# Designing an antibody against an Aquimarina ferredoxin subunit

The surface this antibody covers is made mostly of loops, with a short helical stretch and a little strand, and it mixes charged side chains with hydrophobic ones and exposed backbone. It belongs to a nitrite reductase/ring-hydroxylating ferredoxin subunit from Aquimarina.

Target sequence: MKYILSIISLLLFISCADDDRIQNPYLPNVAVNFQVNLNLPQFNELDFPGGSAVLRREDTGIYGTYIRNIDNTTFVAFELTDPNHKIQACSSLNVANEKATCGCSDANSYNLIFGQPEDSSLPYSLKAYRVQKQGNILTITN

Starting antibody Fv: VH: EVQLLESGGGLVQPGGSLRLSCAASGFLFDFVEMNWVRQAPGKGLEWVSSITTDGGDTYYADSVKGRFTISRDNSKNTLYLQMNSLRAEDTAVYYCAGWLFKKFREVWGQGTTVTVSS VL: DIQMTQSPSSLSASVGDRVTITCRSSQRILQNLNWYQQKPGKAPKLLIFVADSLVSGVPSRFRGSGSETDFTLTISGLQPEDSATYYCQQYYSNPYTFGGGTKVEIK

Modelled complex:
Amino acid sequence: MKYILSIISLLLFISCADDDRIQNPYLPNVAVNFQVNLNLPQFNELDFPGGSAVLRREDTGIYGTYIRNIDNTTFVAFELTDPNHKIQACSSLNVANEKATCGCSDANSYNLIFGQPEDSSLPYSLKAYRVQKQGNILTITN
Amino acid sequence: EVQLLESGGGLVQPGGSLRLSCAASGFLFDFVEMNWVRQAPGKGLEWVSSITTDGGDTYYADSVKGRFTISRDNSKNTLYLQMNSLRAEDTAVYYCAGWLFKKFREVWGQGTTVTVSS
Amino acid sequence: DIQMTQSPSSLSASVGDRVTITCRSSQRILQNLNWYQQKPGKAPKLLIFVADSLVSGVPSRFRGSGSETDFTLTISGLQPEDSATYYCQQYYSNPYTFGGGTKVEIK
């Protein structure tokens, strides 16, 4: 009984130490709460594993959101702003070939599967949002 | 209400100096890259200068480099443009502008007029 | 510096017409391109960013397209209130240069 409680407490402390949100000084905390209806023609590809969509509109974050269907149950969503330097107009990420590329002269790039930088010396991955599917509606939140 | 208000324009002789101010309200100024853009009478838009969110990096058009200095005071939500060694070709309306990430649009001031003539 | 070459410098068209404005950059800028509308005596208004993304509240008759070096602004069904000067701007690298502008007049 006591040892099980101690293990649970230790696991909780380990989990609290990895909050990436505390470690990113460049990106403001912007409320994100929007929906995607998978029945709409512009989202046809998102309804299949490996499909994706880019949304750049009010309430989709700082410069927009990329959404990818992993296996119809799991979806990932990433903020389209370079997390590794001060925000500039060029910080808006360009999406092509499952890669996000910063438009600034540094040309920082990120894979769009896990949001990891291609240059392993960069300290921050893409900011991720939560995705929940209910029927044909995706809800994206932070 | 989101707002940018420029001030400090006026008439000045060649070789003179002016300091423009741009007061910001209604948004998170600290997270916005700020820009100065000018427009000479009857001419197109010309980007003049930009400054990063903390003021640490500054950029200038070749036409003003060495003469103009952009700065910001985030505690006062204010952007500045110090203009030295003014020339007749600096005569323009000067705008400040920034990107409003939550609204996905840009905010511009109304402009302040600088006239450089003898 | 990245030069932005805008064409035409002016055009005259009728209400309901489809008009096309082009913008070419001197180097590849991905999709880091803005389109602005400016009416006389007013500050510019951003219409389109990331080459093809319409700013909220801008009428759907405005469309942007292109990438790398060649970009187009299209107005489908020109309206009287679209009489203005239009500018492209790259924001790929500082200095964030503008095109020379296109004046659109209604016949």

All structures and outcomes here are computed, and none has been measured in an experiment. Numbering runs sequentially along each chain. Antibody residues carry the label VH or VL, and unlabelled residues belong to the target. Each variant is compared with the reference, the best design so far.

## 1. VH F101R + F104Q

What happens when two CDR-H3 phenylalanines become polar?

Prediction: a large loss. In the reference, VH Phe101 rests against Pro28, Val30 and Ile62, while VH Phe104 lies along the loop from Arg56 to Gly64. The variant has no reliable pose, so its contacts cannot be read. Removing so much hydrophobic surface is a plausible cause, though the two substitutions cannot be judged separately.

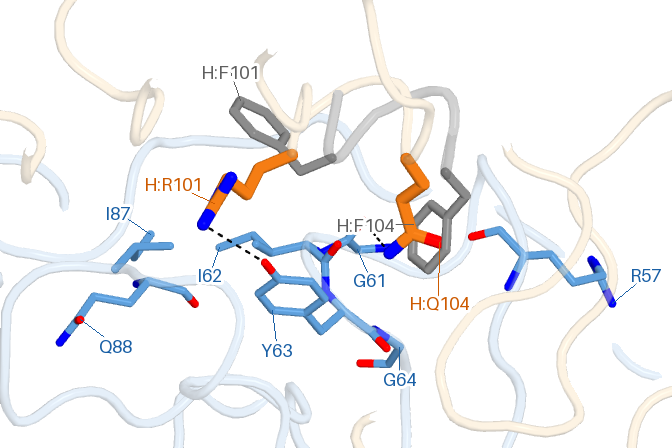
VH F101R + F104Q near Arg57, Ile62, Tyr63 and Ile87, with old side chains in gray, new ones in orange and target residues in blue. In every panel, a dashed line is a polar contact in that particular model; a bond that most other predictions lack is treated as absent in the text.

## 2. VL Q31K + V55A

How does a lysine in CDR-L1 fare alongside an alanine in CDR-L2?

Prediction: the variant is more likely to bind, by the model. VL Lys31 keeps the backbone hydrogen bond that the glutamine makes to Asn94, and VL position 55 has no stable contact before or after. These contacts do not explain the gain. Both substitutions go into the new reference.

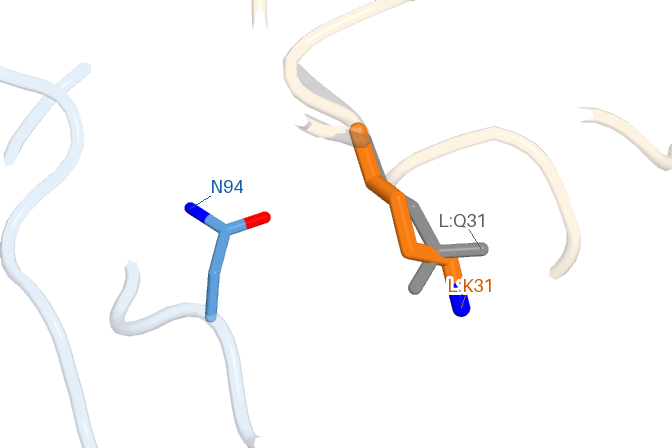
VL Q31K beside Asn94.

## 3. VH T53S

Does one methyl group in CDR-H2 matter?

Prediction: essentially no change. VH Thr53 only grazes Lys86 and Ile87, and the serine makes no lasting contact. Such a faint touch appears to contribute little, and the reference keeps its threonine.

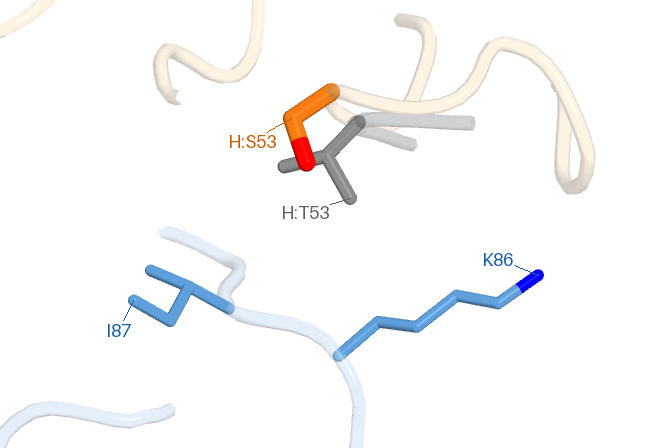
VH T53S near Lys86 and Ile87.

## 4. VH F101I + F104E

What about isoleucine and glutamate for the CDR-H3 phenylalanines?

Prediction: binding becomes far less likely in the model. VH Ile101 holds Pro28 and Ile62 but releases Val30 and Ile87, and VH Glu104 loses the ring's whole footprint.

Three hydrogen bonds that tie CDR-H3 to the target's backbone also disappear: VH Trp99 to Ile62, and the VH Lys102 backbone to Asp59 and Gly61. A new bond from VH Glu33 to Gln88 does not compensate. Glutamate probably suits a site containing Glu58 and Ile62 poorly, although the isoleucine may share the blame.

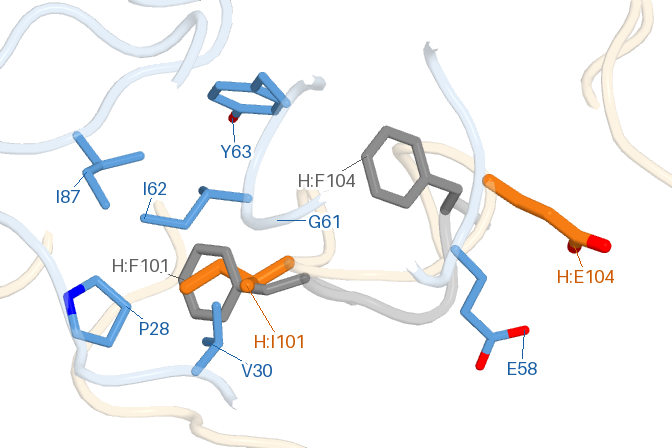
VH F101I + F104E among Pro28, Val30, Glu58, Ile62 and Tyr63.

## 5. VL K31L

How does leucine compare with the lysine in CDR-L1?

Prediction: a large loss. The backbone hydrogen bond to Asn94 gives way to a faint touch, and the pose shifts. VL Leu30 comes off Asn94, and VL Tyr92 comes off Gly103. Glutamine and lysine both support that bond, so a long, polar side chain may help keep the loop in place.

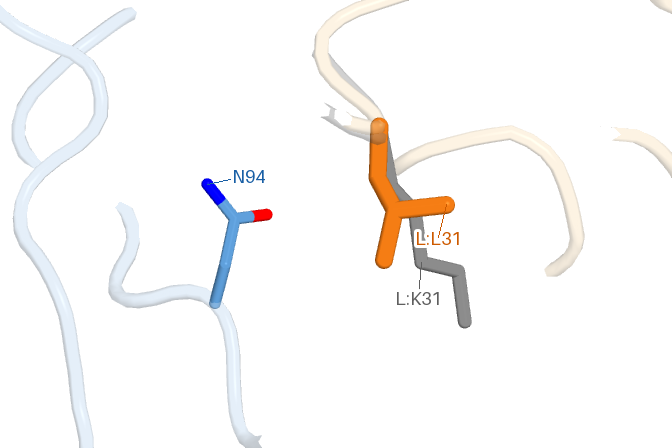
VL K31L next to Asn94.

## 6. VL Y91F

What does removing this CDR-L3 hydroxyl do?

Prediction: the variant is less likely to bind, by the model. VL Tyr91 sits against Ala89 and Cys90 in the short helix, whereas phenylalanine reaches only Ala89. The hydroxyl may complete the fit or orient the ring, even without an evident hydrogen bond to the target.

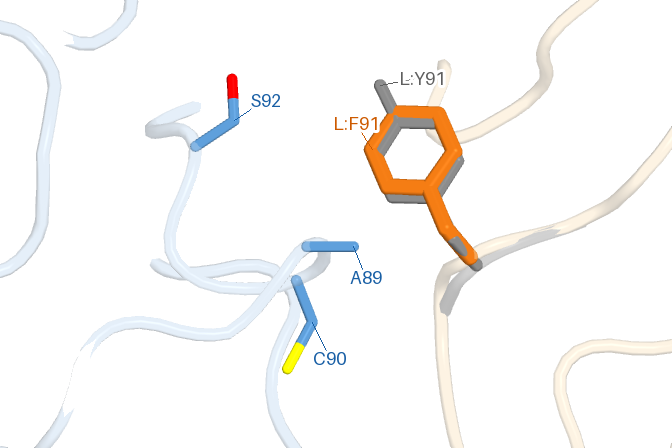
VL Y91F near Ala89, Cys90 and Ser92.

## 7. VL Y96F

And what does the same substitution do farther along CDR-L3?

Prediction: a plain loss. VL Tyr96 leans on Ala89, but phenylalanine has no stable contact, and the bond between VH Lys102 and Gly61 also goes. This position may need a ring with extra reach or a polar group.

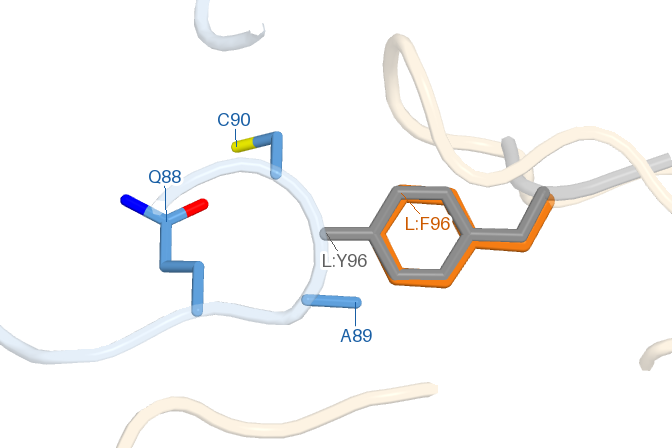
VL Y96F near Gln88, Ala89 and Cys90.

## 8. VH T52S + W99I

What follows from smaller side chains in CDR-H2 and CDR-H3?

Prediction: the model rates binding less likely. VH Thr52 packs against Lys86 and Gln88, while serine only brushes Lys86. VH Ile99 touches Ala89 in place of Tyr63 and lacks the indole NH that bonds to the Ile62 backbone. VH Lys102 loses both backbone bonds, and VH Phe104 leaves Thr60. The tryptophan may brace its loop, but either substitution could contribute.

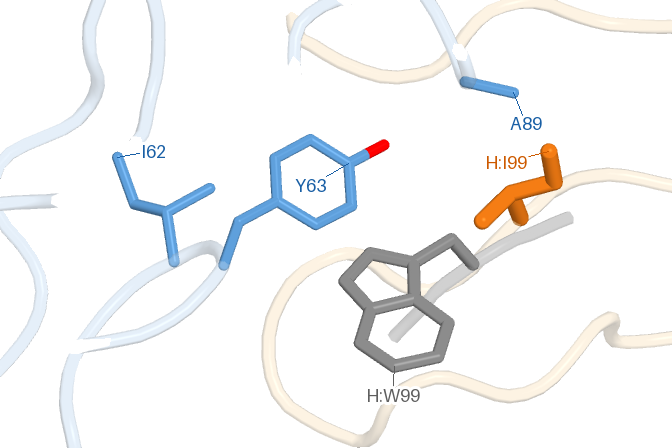
VH W99I near Ile62, Tyr63 and Ala89.

## 9. VL F49E

How does a glutamate fare in the framework beside CDR-L2?

Prediction: a large loss. VL Phe49 packs against Arg56, and the glutamate forms no salt bridge or other lasting contact in its place. The three CDR-H3 bonds to the target's backbone vanish, although VH Glu33 gains its bond to Gln88. Arginine's flat guanidinium group often pairs well with an aromatic face, and here that seems more useful than an opposite charge.

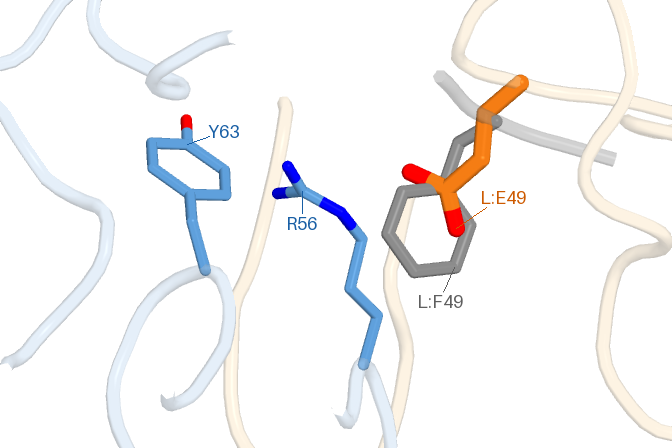
VL F49E near Arg56 and Tyr63.

## 10. VH T53R + VL Y92V

What if a CDR-H2 residue grows while a CDR-L3 residue shrinks?

Prediction: a plain loss. VH Arg53 trades faint contacts with Lys86 and Ile87 for an equally faint one with Pro28. VL Tyr92 lies against Gly103, whereas valine merely skims Cys90 and the Gly103 to Ser105 loop. Valine may be too short to cover the glycine, but its effect is not separated from the arginine's.

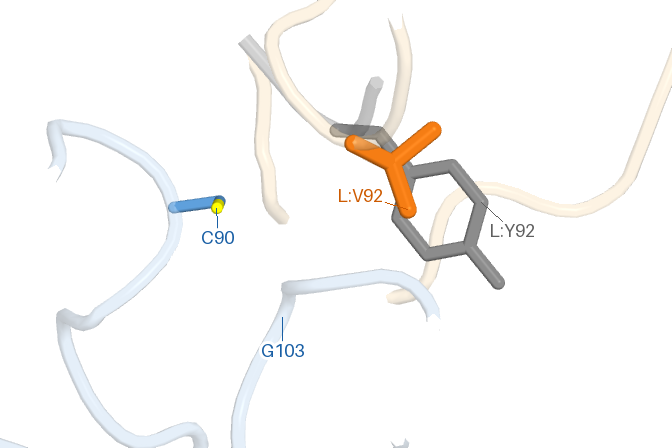
VL Y92V near Cys90 and Gly103.

## 11. VH D30N + VL P95T

What comes of removing a CDR-H1 charge and a CDR-L3 proline?

Prediction: a large gain. Neither position has a stable target contact before or after, but nearby CDR-L3 residues acquire some. VL Ser93 forms a backbone-to-backbone hydrogen bond with Gly103, and VL Asn94 bonds to Gln88 and Ser105.

Proline restricts the backbone, so replacing it may let the loop settle against the target. That is an inference, since VH D30N arrives with it. The variant becomes the reference.

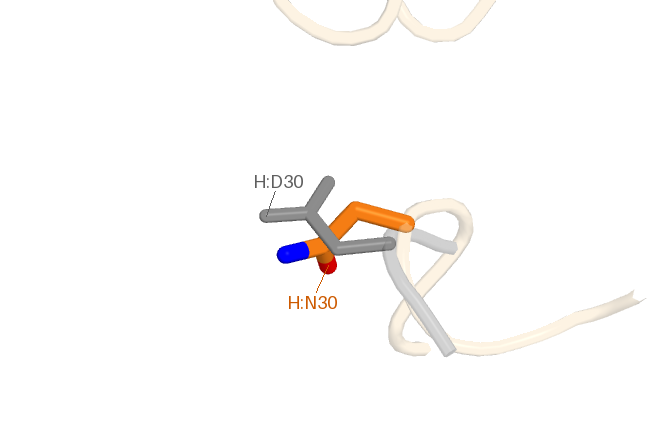
VH D30N, with no target residue close enough to be drawn.

## 12. VH W99L + VL Y91R

How do leucine and arginine compare with two aromatic residues?

Prediction: the variant is much less likely to bind, by the model. VH Leu99 keeps Tyr63 but cannot donate the bond to Ile62, and VL Arg91 keeps Ala89 but loses Cys90. CDR-H3 also gives up packing against Val30 and Thr60 and its bond to Gly61. Both original rings seem to supply a fit that the replacements lack, though their shares are unknown.

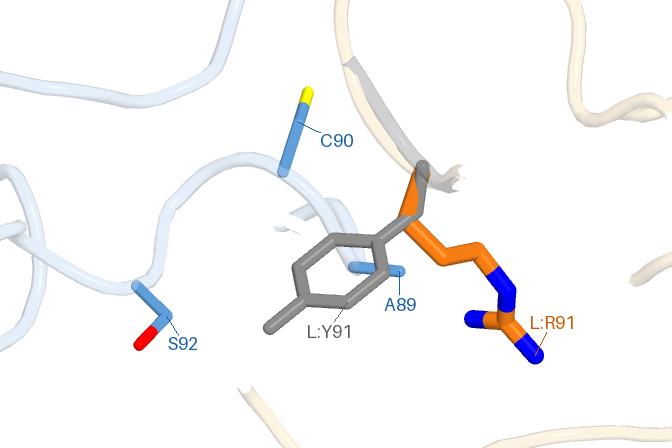
VL Y91R near Ala89, Cys90 and Ser92.

## 13. VL L30G

What happens when a CDR-L1 side chain is removed altogether?

Prediction: a large loss. VL Leu30 packs against Asn94, and glycine makes no stable contact. The three CDR-H3 backbone links break too, while the VH Glu33 bond to Gln88 appears. Lost packing and a more flexible loop may together unsettle the wider interface.

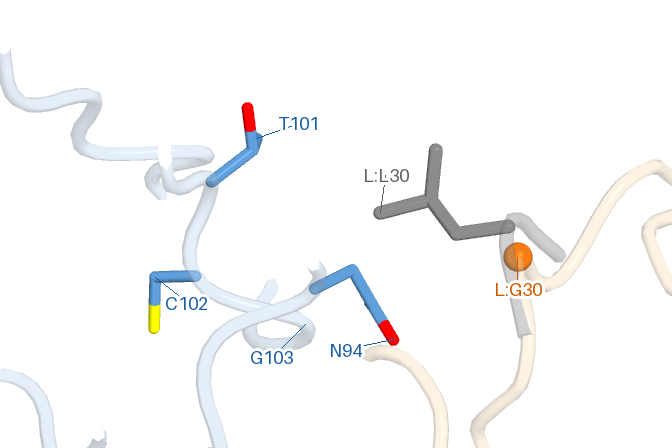
VL L30G near Asn94, Thr101, Cys102 and Gly103.

## 14. VH F101L

How does leucine alone do at this CDR-H3 position?

Prediction: about the same as the reference, which stays. Leucine keeps Val30 but releases Pro28 and Ile62, and VH Lys102 loses its bond to Gly61. An aromatic ring therefore seems optional here. This points toward VH Phe104 as the main source of the losses in variants 1 and 4, though arginine and isoleucine need not behave like leucine.

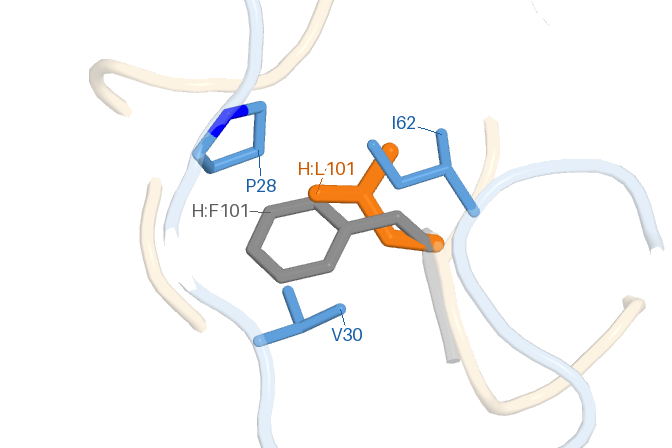
VH F101L near Pro28, Val30 and Ile62.

## 15. VL V50P + Y91P

What do prolines do in CDR-L2 and CDR-L3?

Prediction: binding is far less likely in the model. VL Pro50 packs against Arg56 as valine does. VL Pro91 keeps Ala89 and exchanges packing on Cys90 for a backbone hydrogen bond to it. Yet all three CDR-H3 bonds to the target's backbone are lost. Either proline may distort the loops that support CDR-H3.

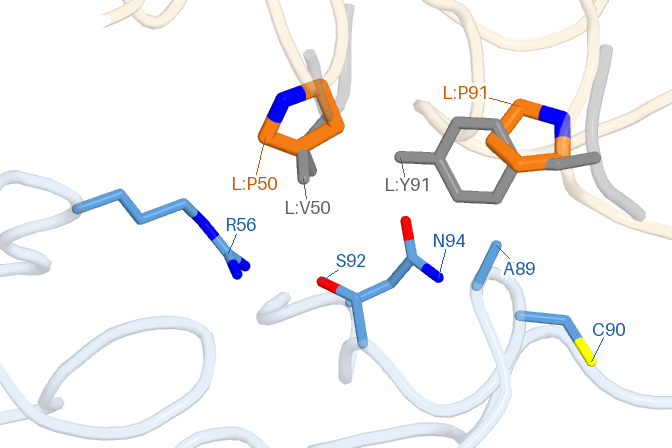
VL V50P + Y91P near Arg56, Ala89, Cys90 and Asn94.

## 16. VL Y92L + Y96W

How do leucine and tryptophan compare with two CDR-L3 tyrosines?

Prediction: no appreciable change, so the reference stands. VL Leu92 still covers Gly103, while VL Trp96 only just reaches Ala89. VH Glu33 gains a bond to Gln88, and VH Lys102 a salt bridge to Asp59. Leucine extends farther than valine, and tryptophan is larger than phenylalanine and has a polar group. That may explain the tolerance, though opposing effects could also cancel.

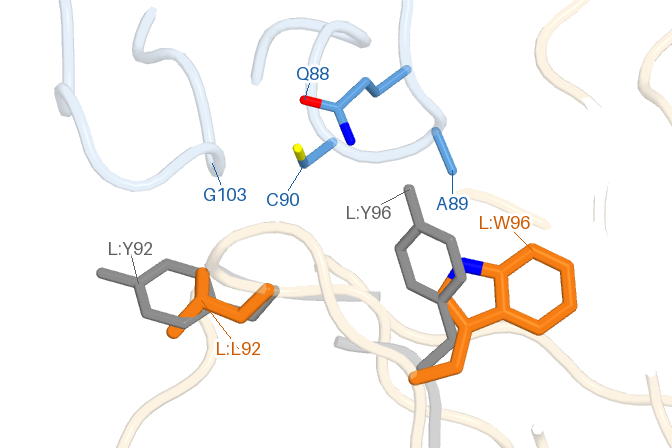
VL Y92L + Y96W near Gln88, Ala89, Cys90 and Gly103.

## 17. VH T53S

What does this CDR-H2 serine do in the present reference?

Prediction: a plain gain. VH Thr53 now only brushes Ile87, and serine again has no stable contact, so the contacts offer no explanation. The same substitution is neutral in variant 3, which suggests that its effect depends on the rest of the design. It is carried forward.

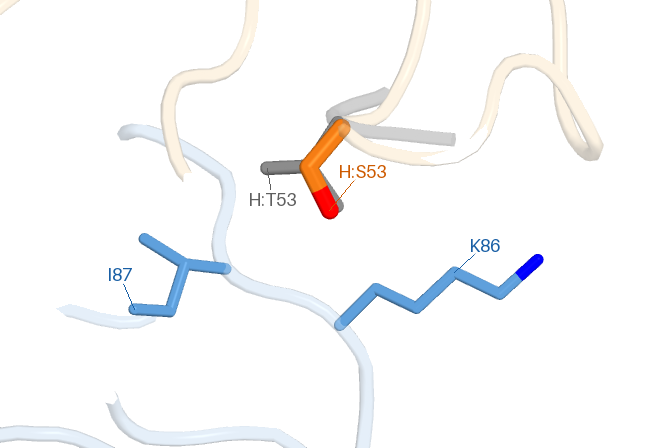
VH T53S near Lys86 and Ile87.

## The final design

Variant 17 is the best overall, carrying VH D30N + T53S and VL Q31K + V55A + P95T. Its interface is modelled with confidence, and it shows a large predicted gain over the start.

Final antibody Fv: VH: EVQLLESGGGLVQPGGSLRLSCAASGFLFNFVEMNWVRQAPGKGLEWVSSITSDGGDTYYADSVKGRFTISRDNSKNTLYLQMNSLRAEDTAVYYCAGWLFKKFREVWGQGTTVTVSS VL: DIQMTQSPSSLSASVGDRVTITCRSSQRILKNLNWYQQKPGKAPKLLIFVADSLASGVPSRFRGSGSETDFTLTISGLQPEDSATYYCQQYYSNTYTFGGGTKVEIK

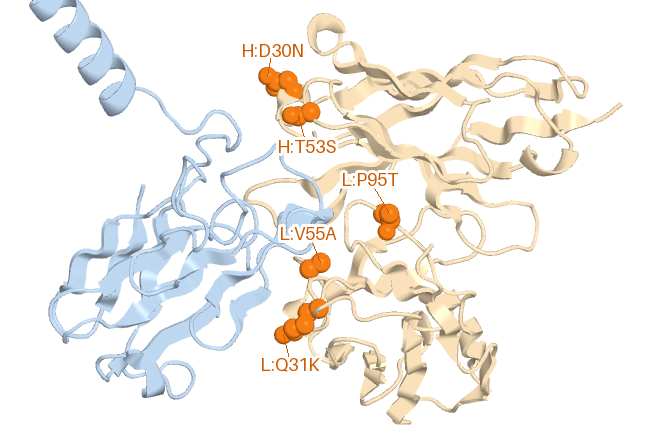
The final complex, with the target in pale blue, the antibody in pale orange and side chains that differ from the start as orange spheres.

## What this target wants

Along the Arg56 to Gly64 loop, the predictions favor aromatic side chains: VL Phe49 against Arg56, VH Phe104 across the loop, and VH Trp99 bonding to the Ile62 backbone. The evidence for the last two comes from paired substitutions. VH position 101 accepts phenylalanine or leucine, and the VH Lys102 backbone bonds to Asp59 and Gly61 are often missing in poorer variants.

At Ala89 and Cys90, the model prefers tyrosine to phenylalanine at VL positions 91 and 96. At Asn94 it favors VL Leu30 with a long, polar neighbor such as VL Lys31. Gly103 is covered by tyrosine or leucine at VL position 92, and the best designs, which carry VL Thr95 and VH Asn30, add CDR-L3 hydrogen bonds to Gln88, Gly103 and Ser105. VH Asp54 and VH Asp57 form salt bridges with Lys86 in both the first and final designs, but no variant tests them.

The predictions argue against replacing the contacting aromatic rings with charged groups, putting glycine at VL position 30 or leucine at VL position 31, and introducing prolines together at VL positions 50 and 91. They favor keeping the main contacts intact and varying the residues beside them.